# Building a minibinder against a DPANN transcriptional repressor

The target is a transcriptional repressor from the DPANN group of archaea.

Target sequence: MRQSRTTKQKAILEEELATKKTFFSAEEFYVILKNKYPQIGIATVYRFLHEKVDKNFLHSYTCHRKALYSLQKKAHVHFYCEQCHVEKHLDIKNVDFLKNEIPGEICHFQIDVKGICKKCQKD

Starting minibinder: PKYSIEEFEGMSPEELKEAFEEARKEASPEQARDLEEIMAEFMEMAEDGSGDRAELEALISFFLLILQ

Folding the sequences together gives this model.
Amino acid sequence: MRQSRTTKQKAILEEELATKKTFFSAEEFYVILKNKYPQIGIATVYRFLHEKVDKNFLHSYTCHRKALYSLQKKAHVHFYCEQCHVEKHLDIKNVDFLKNEIPGEICHFQIDVKGICKKCQKD
Amino acid sequence: PKYSIEEFEGMSPEELKEAFEEARKEASPEQARDLEEIMAEFMEMAEDGSGDRAELEALISFFLLILQ
């Protein structure tokens, strides 16, 4: 029985997408996939990514006129408790304190914060 | 590279089509297939009236990747 190339392509695309924990560019994603499956077409990669965006599995945005993608919202914070090891995702709307320190355009960010959560502070 | 992202942002539909045809003349068979498929996505987006700025810029990014 012959497995279709489209089915194999989808499996490779899904596997690679599942490895992404941070922001990635279209170029980064395509280059990795091309190395794994040299027969993959660039339009196939485009259609795959944008189908996921249409279904709200991915977020798409522009940074300096380049397409970027993330499984998470454009700007967010990870909090990690050092005692109970709970990880929480928080949305931060304002990072004005960074604008004076960054010599350039802020396109996206992720902030990792380690601390002690309120539950653990109570002993 | 013959085009920049800034040049594409200002192009009319006719200029985009012309850029596609020019790139197609020098394309390998694999590149030609990719160019045709990406252009089809452009045309479908324009015909439906769908696609926001981010989707258009994504298509341009993929078009530029083909030309590398």

Every structure and binding outcome described below was computed by a predictive model, and none was measured in a laboratory.

## The middle of helix 4

The first design carried p.Ala58Thr, a substitution in the binder's fourth helix. Ala58 made only slight contact with the target's Tyr46, His50, Ala67 and Tyr69. Basically, p.Ala58Thr pushed predicted binding sharply upward, and Thr58 became part of the template. The new side chain packed against the target's Ala26 and Tyr46 and formed a hydrogen bond with Tyr69. Threonine has both a methyl and a hydroxyl group, which probably lets it serve a greasy neighbor and a polar one together. Other contacts moved too: binder Glu55 now hydrogen-bonded to His50 and Ser61 to Glu27, while the salt bridges from binder Glu9 to Arg65 and from Glu37 to Arg47 were lost.

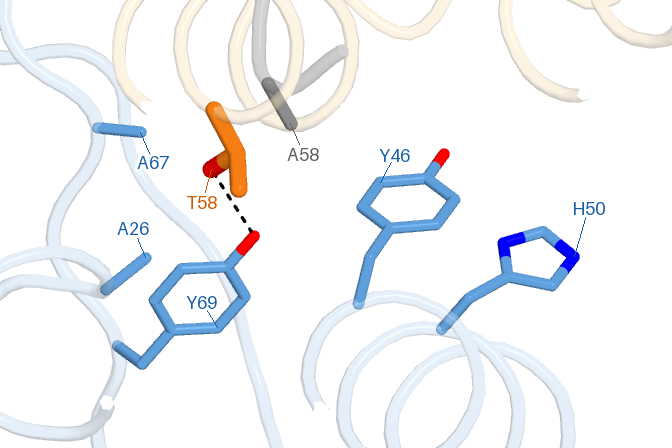
p.Ala58Thr beside the target's Ala26, Tyr46, His50, Ala67 and Tyr69, with the old side chain in gray, the new one in orange and the target's residues in blue. These views use one predicted model apiece and draw its polar contacts as dashes; the description keeps to bonds found in a majority of the models.

## Helix 3 at Arg47, helix 4 at the strand

The next design tested p.Glu41Asp on helix 3. Glu41 lay against the target's Tyr46 and Arg47 and formed a salt bridge with the arginine. With p.Glu41Asp in place, predicted binding fell steeply, so the template kept Glu41. The model no longer placed the binder with confidence, leaving no reliable new contacts to read. Aspartate has the same charge but is one carbon shorter, so it may struggle to cover Tyr46 and reach Arg47 at once.

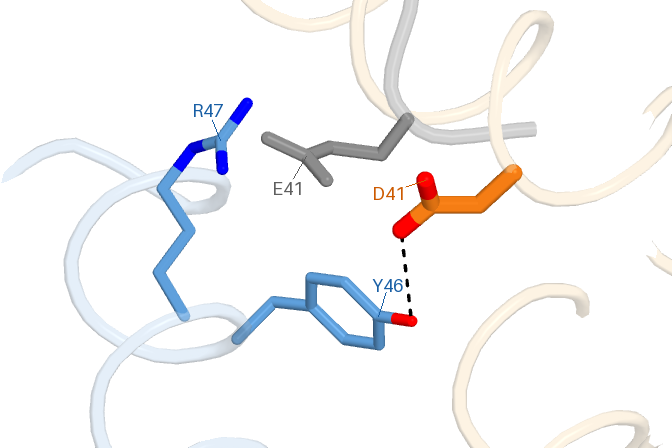
p.Glu41Asp beside the target's Tyr46 and Arg47.

A double substitution on helix 4 followed, p.Ala54Ser + p.Ser61Asn. Ala54 packed against Ser60 and Tyr61 on the target's strand, while the binder's Ser61 contacted Glu27 and hydrogen-bonded to it. Relative to the template, the pair greatly weakened the modelled association with the target, and neither change was kept. Again the binder had no dependable placement. Both substitutions are modest and polar, and the earlier contacts don't explain so large a loss or show which change was responsible.

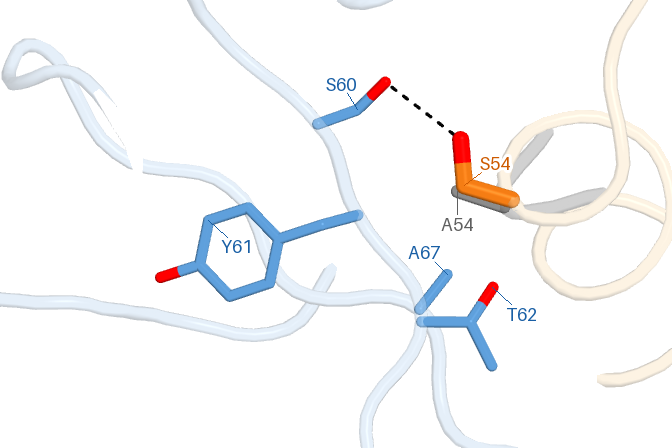
p.Ala54Ser beside the target's Ser60, Tyr61, Thr62 and Ala67.

## The greasy face of helix 4

The next design combined p.Phe62Pro + p.Leu65Ala. Phe62 sat among the target's Ala26, Tyr30, Ile42, Val45 and Tyr46, and Leu65 rested on Glu27 and Tyr30. Computed p.Phe62Pro + p.Leu65Ala vs. the template: strongly negative for binding. The template was unchanged, and the model could not settle on a docked arrangement. Proline tends to disrupt helices and alanine gives up hydrophobic bulk, so either substitution could plausibly do harm; tested together, they can't be told apart.

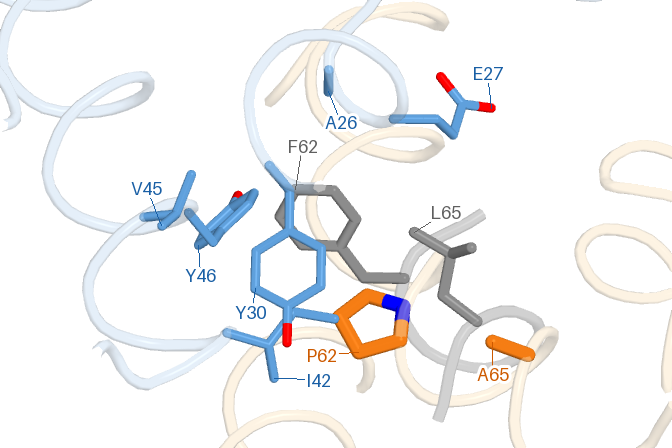
p.Phe62Pro and p.Leu65Ala laid onto the earlier design's pose, near the target's Ala26, Glu27, Tyr30, Ile42, Val45 and Tyr46.

## Helix 1 near Arg65, helix 4 near His50

Here the substitutions were p.Ile5Met + p.Glu55Asp. Ile5, on helix 1, had no lasting contact with the target. Glu55, on helix 4, packed against His50 and hydrogen-bonded to it. Basically, the pair pushed predicted binding upward, and both changes joined the template. Asp55 kept the hydrogen bond to His50 and added packing on Tyr46, while Met5 just grazed Arg65. Binder Glu9 regained its salt bridge with Arg65, though Ser61 lost its hydrogen bond to Glu27. The shorter acid may simply fit better between His50 and Tyr46, but the two substitutions were not tested separately.

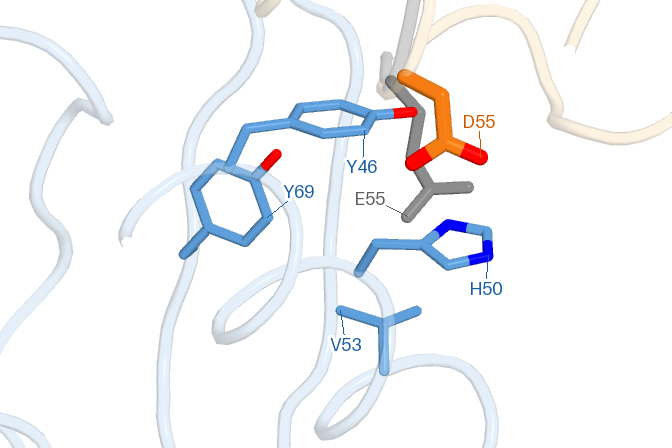
p.Glu55Asp beside the target's Tyr46, His50, Val53 and Tyr69.

## Position 41 and the strand-facing side chains

The next design paired p.Glu7Arg + p.Glu41Ile. Glu7, on helix 1, had no steady partner on the target; Glu41 still packed on Tyr46 and Arg47 and held its salt bridge to Arg47. With both substitutions in place, predicted binding fell, and the template stayed as it was. Ile41 packed on Ala43, Tyr46 and Arg47, and Arg7 found no steady contact. Binder Glu44 picked up a salt bridge with Arg47, but Glu6 lost its contact and salt bridge with Arg65, and Glu30 lost its salt bridge with Lys34. Fewer acidic partners for a basic surface is a likely reason, though the pair leaves each substitution's share open.

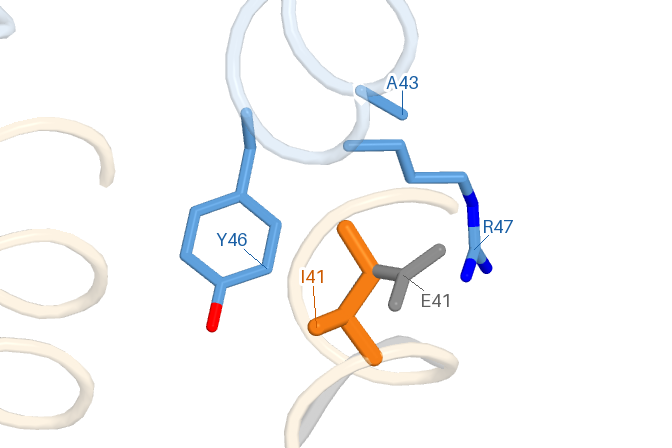
p.Glu41Ile beside the target's Ala43, Tyr46 and Arg47.

On helix 4, p.Ala54Pro + p.Glu57His came next. Ala54 now made only faint contact with the target's Ser60, Thr62, Ala67 and Tyr69. Glu57 was busier: it packed on Thr62, Arg65 and Lys66, and its side chain hydrogen-bonded to Thr62 and to the backbone of Lys66 and Ala67. Relative to the template, the pair did not noticeably alter the modelled association with the target, and it was not carried forward. Pro54 packed on Ser60 and Tyr61. His57 kept the Thr62 hydrogen bond and its packing on Thr62 and Arg65, but lost Lys66 and the backbone bonds. Binder Ser61 regained its hydrogen bond to Glu27, while Leu65 lost its packing there. These gains and losses may roughly cancel.

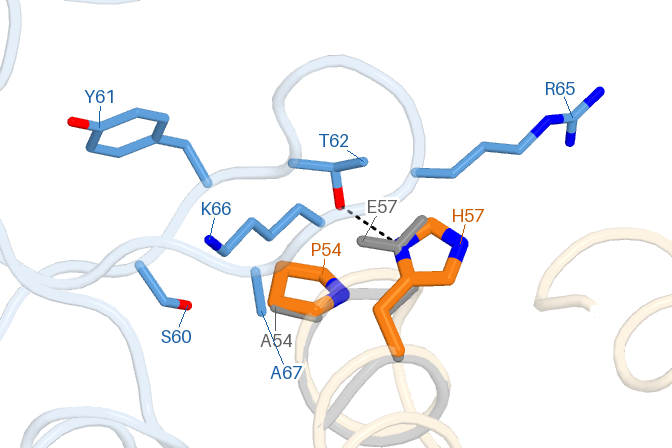
p.Ala54Pro and p.Glu57His beside the target's Ser60, Tyr61, Thr62, Arg65, Lys66 and Ala67.

The following design carried p.Glu41Ile alone. As before, the glutamate it replaced covered Tyr46 and Arg47 and formed the salt bridge to Arg47. Computed p.Glu41Ile vs. the template: strongly negative for binding, so Glu41 remained. Ile41 still packed on Ala43, Tyr46 and Arg47, but an uncharged side chain cannot form a salt bridge, which probably accounts for much of the loss. The binder's Phe62 also lost its contact with Val45.

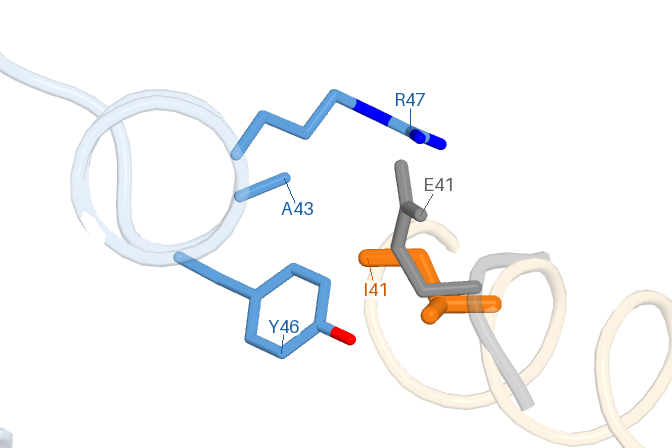
p.Glu41Ile as a single substitution, beside the target's Ala43, Tyr46 and Arg47.

## The side chains around Tyr46

Leu59, on helix 4, packed against the target's Tyr46. The next design replaced it through p.Leu59Met. Basically, p.Leu59Met pushed predicted binding far downward, and the template kept its leucine. Met59 still packed on Tyr46. Phe62 slipped off Val45, and binder Arg53 no longer sat near the like-charged Arg65. Those shifts are too small to explain a drop of this size.

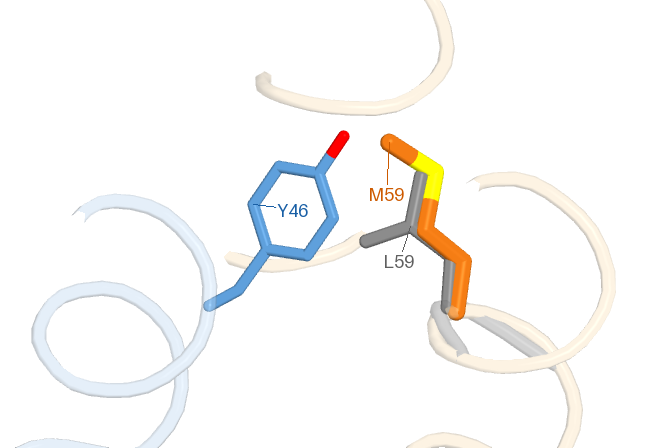
p.Leu59Met beside the target's Tyr46.

The next design tested p.Phe62Met by itself. Phe62 packed against Ala26, Tyr30, Ile42, Val45 and Tyr46, the widest set of hydrophobic contacts on the binder. With p.Phe62Met in place, predicted binding fell steeply, and Phe62 stayed. The model gave no trustworthy position for the new side chain. Methionine is hydrophobic but not aromatic, so the flat ring, set near two target tyrosines, probably matters here.

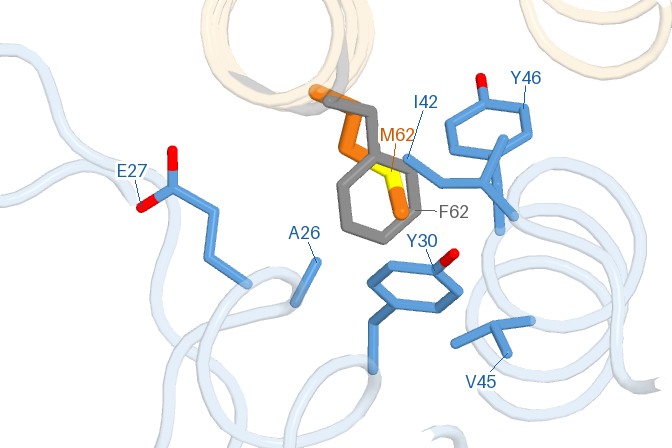
p.Phe62Met beside the target's Ala26, Glu27, Tyr30, Ile42, Val45 and Tyr46.

Then came p.Glu41Leu + p.Ala54Asp. Glu41 had its usual packing and salt bridge at Arg47, and Ala54 its faint touches on Ser60, Thr62, Ala67 and Tyr69. Relative to the template, the pair greatly weakened the modelled association with the target, and it was left behind. Asp54 looked well connected: it packed on Ser60 and Tyr61, and its side chain hydrogen-bonded to Ser60, Thr62 and the backbone of Tyr61 and Thr62. Leu41 packed on Ala43 and Tyr46 but lost Arg47 altogether. Binder Glu44 formed a salt bridge with Arg47, and Glu37 a hydrogen bond to the backbone of Ala43. The missing charge at position 41 is a likely cause, but the pair does not isolate it.

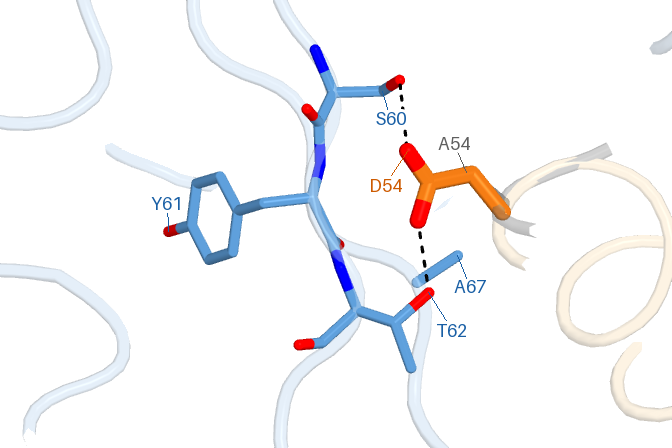
p.Ala54Asp beside the target's Ser60, Tyr61, Thr62 and Ala67.

## Ile42 on one side, Thr62 to Lys66 on the other

The next design joined p.Ile38Leu + p.Glu57Leu. Ile38, on helix 3, packed on the target's Ile42. Glu57 packed on Thr62, Arg65 and Lys66, with hydrogen bonds to Thr62 and to the backbone of Lys66 and Ala67. Computed p.Ile38Leu + p.Glu57Leu vs. the template: positive for binding, and both leucines were carried forward. Leu38 packed on Ala43 as well as Ile42. Leu57 kept all three packing partners but gave up every hydrogen bond. Hydrophobic contact, including with the carbon chains of Arg65 and Lys66, may have more than repaid that loss, though the substitutions' separate effects are unknown.

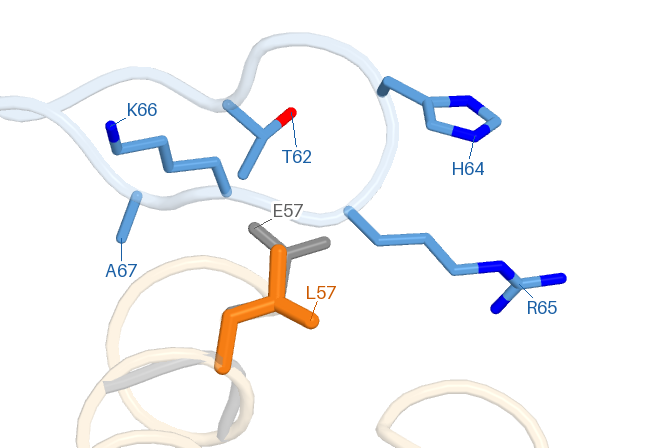
p.Glu57Leu beside the target's Thr62, His64, Arg65, Lys66 and Ala67.

From this updated template, a design combined p.Glu26Thr + p.Leu59Ile. Glu26, on helix 2, had no steady contact with the target, while Leu59 packed on Tyr46. Basically, the pair pushed predicted binding far downward, and the template did not change. No confident docking emerged, and the earlier contacts offer no clear reason.

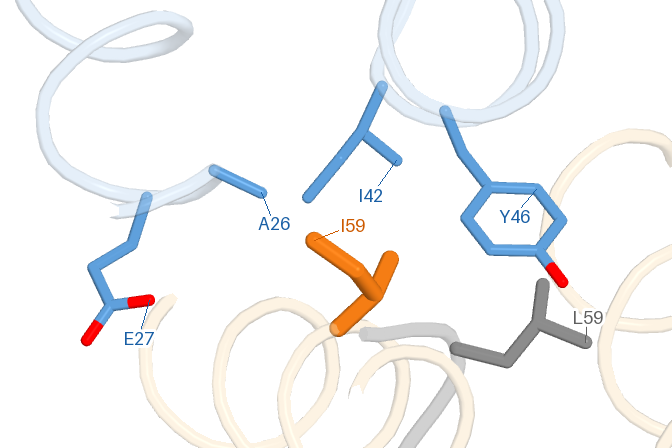
p.Leu59Ile beside the target's Ala26, Glu27, Ile42 and Tyr46.

## Charge at Arg65 and the contacts near Tyr46

The next pair was p.Glu6Arg + p.Asp55Ala. Glu6, on helix 1, packed on Arg65 and formed a salt bridge with it; Asp55 hydrogen-bonded to His50. With both substitutions in place, predicted binding fell steeply, and the acids stayed in the template. The binder shifted on the target. Arg6 had no steady contact, and Ala55 packed on Tyr46 without the His50 bond. Met5 and Glu9 both lost Arg65, and Glu37 lost Ala43, while Asp34 and Leu38 found new contacts around Gly41, Ala43 and Tyr46. Repulsion between Arg6 and Arg65 is a plausible contributor, but the loss at position 55 may matter too.

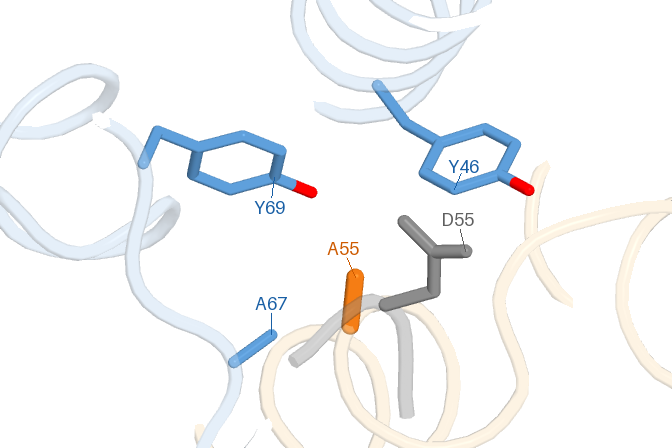
p.Asp55Ala near the target's Tyr46, Ala67 and Tyr69, with the old binder laid onto the new pose.

The next design isolated p.Leu59Ile, again replacing a leucine that packed on Tyr46. Relative to the template, it left the modelled association with the target about the same and was not adopted. Ile59 still packed on Tyr46, as might be expected from a side chain of equal size and similar greasiness, although Leu38 lost Ile42 and Ala43 and Glu37 lost Ala43. This result suggests that the steep drop seen with p.Glu26Thr + p.Leu59Ile came from p.Glu26Thr or from the combination.

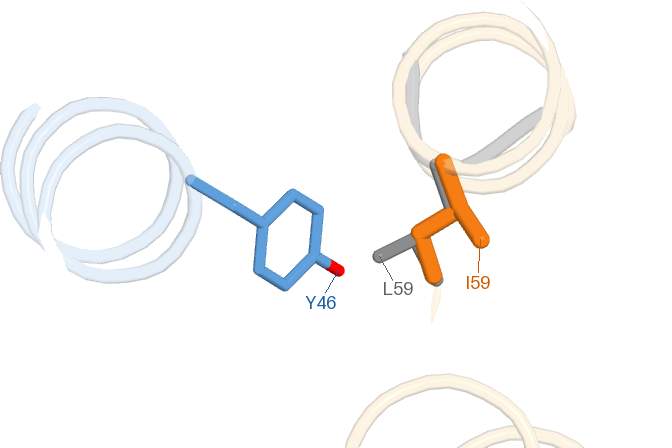
p.Leu59Ile as a single substitution, beside the target's Tyr46.

Next came p.Glu6Ile + p.Leu57Phe. Glu6 had its packing and salt bridge at Arg65, and Leu57 packed on Thr62, Arg65 and Lys66. Computed p.Glu6Ile + p.Leu57Phe vs. the template: flat for binding, so neither was carried forward. Ile6 still packed on Arg65 but lost the salt bridge, and Phe57 kept the same three partners as leucine. Binder Arg53 lost its packing on Thr62 and moved away from Arg65. The preserved hydrophobic packing may explain why so little changed.

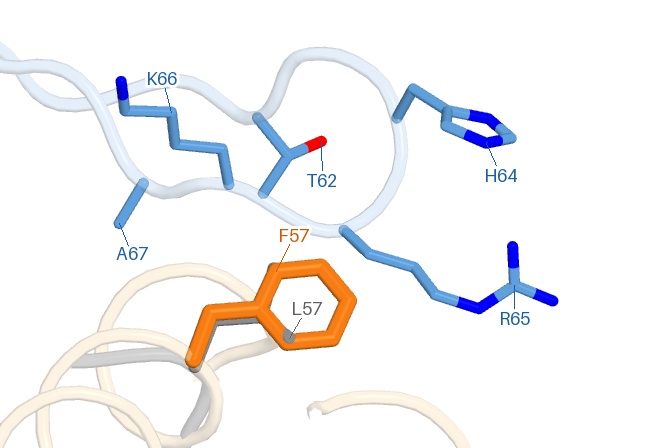
p.Leu57Phe beside the target's Thr62, His64, Arg65, Lys66 and Ala67.

## The final design

The best design overall was the template that came out of p.Ile38Leu + p.Glu57Leu. It carries p.Ile5Met, p.Ile38Leu, p.Glu55Asp, p.Glu57Leu and p.Ala58Thr, and its predicted binding is far stronger than the starting design's.

Final minibinder: PKYSMEEFEGMSPEELKEAFEEARKEASPEQARDLEELMAEFMEMAEDGSGDRADLLTLISFFLLILQ

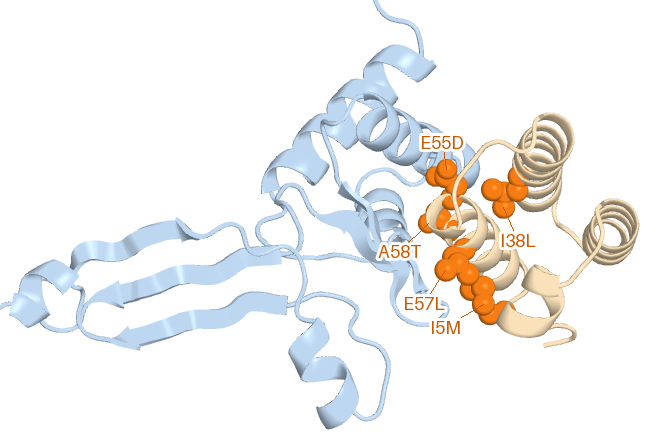
The whole final complex, with the target in pale blue, the binder in pale orange and the side chains that differ from the start shown as orange spheres.

## What this target wants from a binder

The predictions favor a greasy helix 4 set against the target's Ala26, Tyr30, Ile42, Val45 and Tyr46. Phe62 is its center, and even methionine was a poor substitute. At position 59, leucine and isoleucine were predicted to serve about equally well, while methionine did not. Position 58 favors threonine, small enough to pack and polar enough to bond with Tyr69.

On helix 3, position 41 calls for a side chain both long and acidic, to cover Tyr46 and pair with Arg47. Aspartate, isoleucine and leucine all came with predicted losses, though leucine was tested only alongside another change. Leucine at position 38 looks suitable against Ile42 and Ala43.

Near Arg65 and Lys66, position 57 tolerates variety, with leucine favored and phenylalanine about as good, always judged in pairs. At position 6, an acid or a greasy side chain seems acceptable, while arginine is best avoided beside the target's Arg65. Aspartate at position 55 suits His50, with the same caution about paired changes.

Two warnings remain. New hydrogen bonds at position 54 did not rescue a design that had lost Glu41, and a substitution with no target contact to lose, such as p.Glu26Thr, may still carry a predicted cost.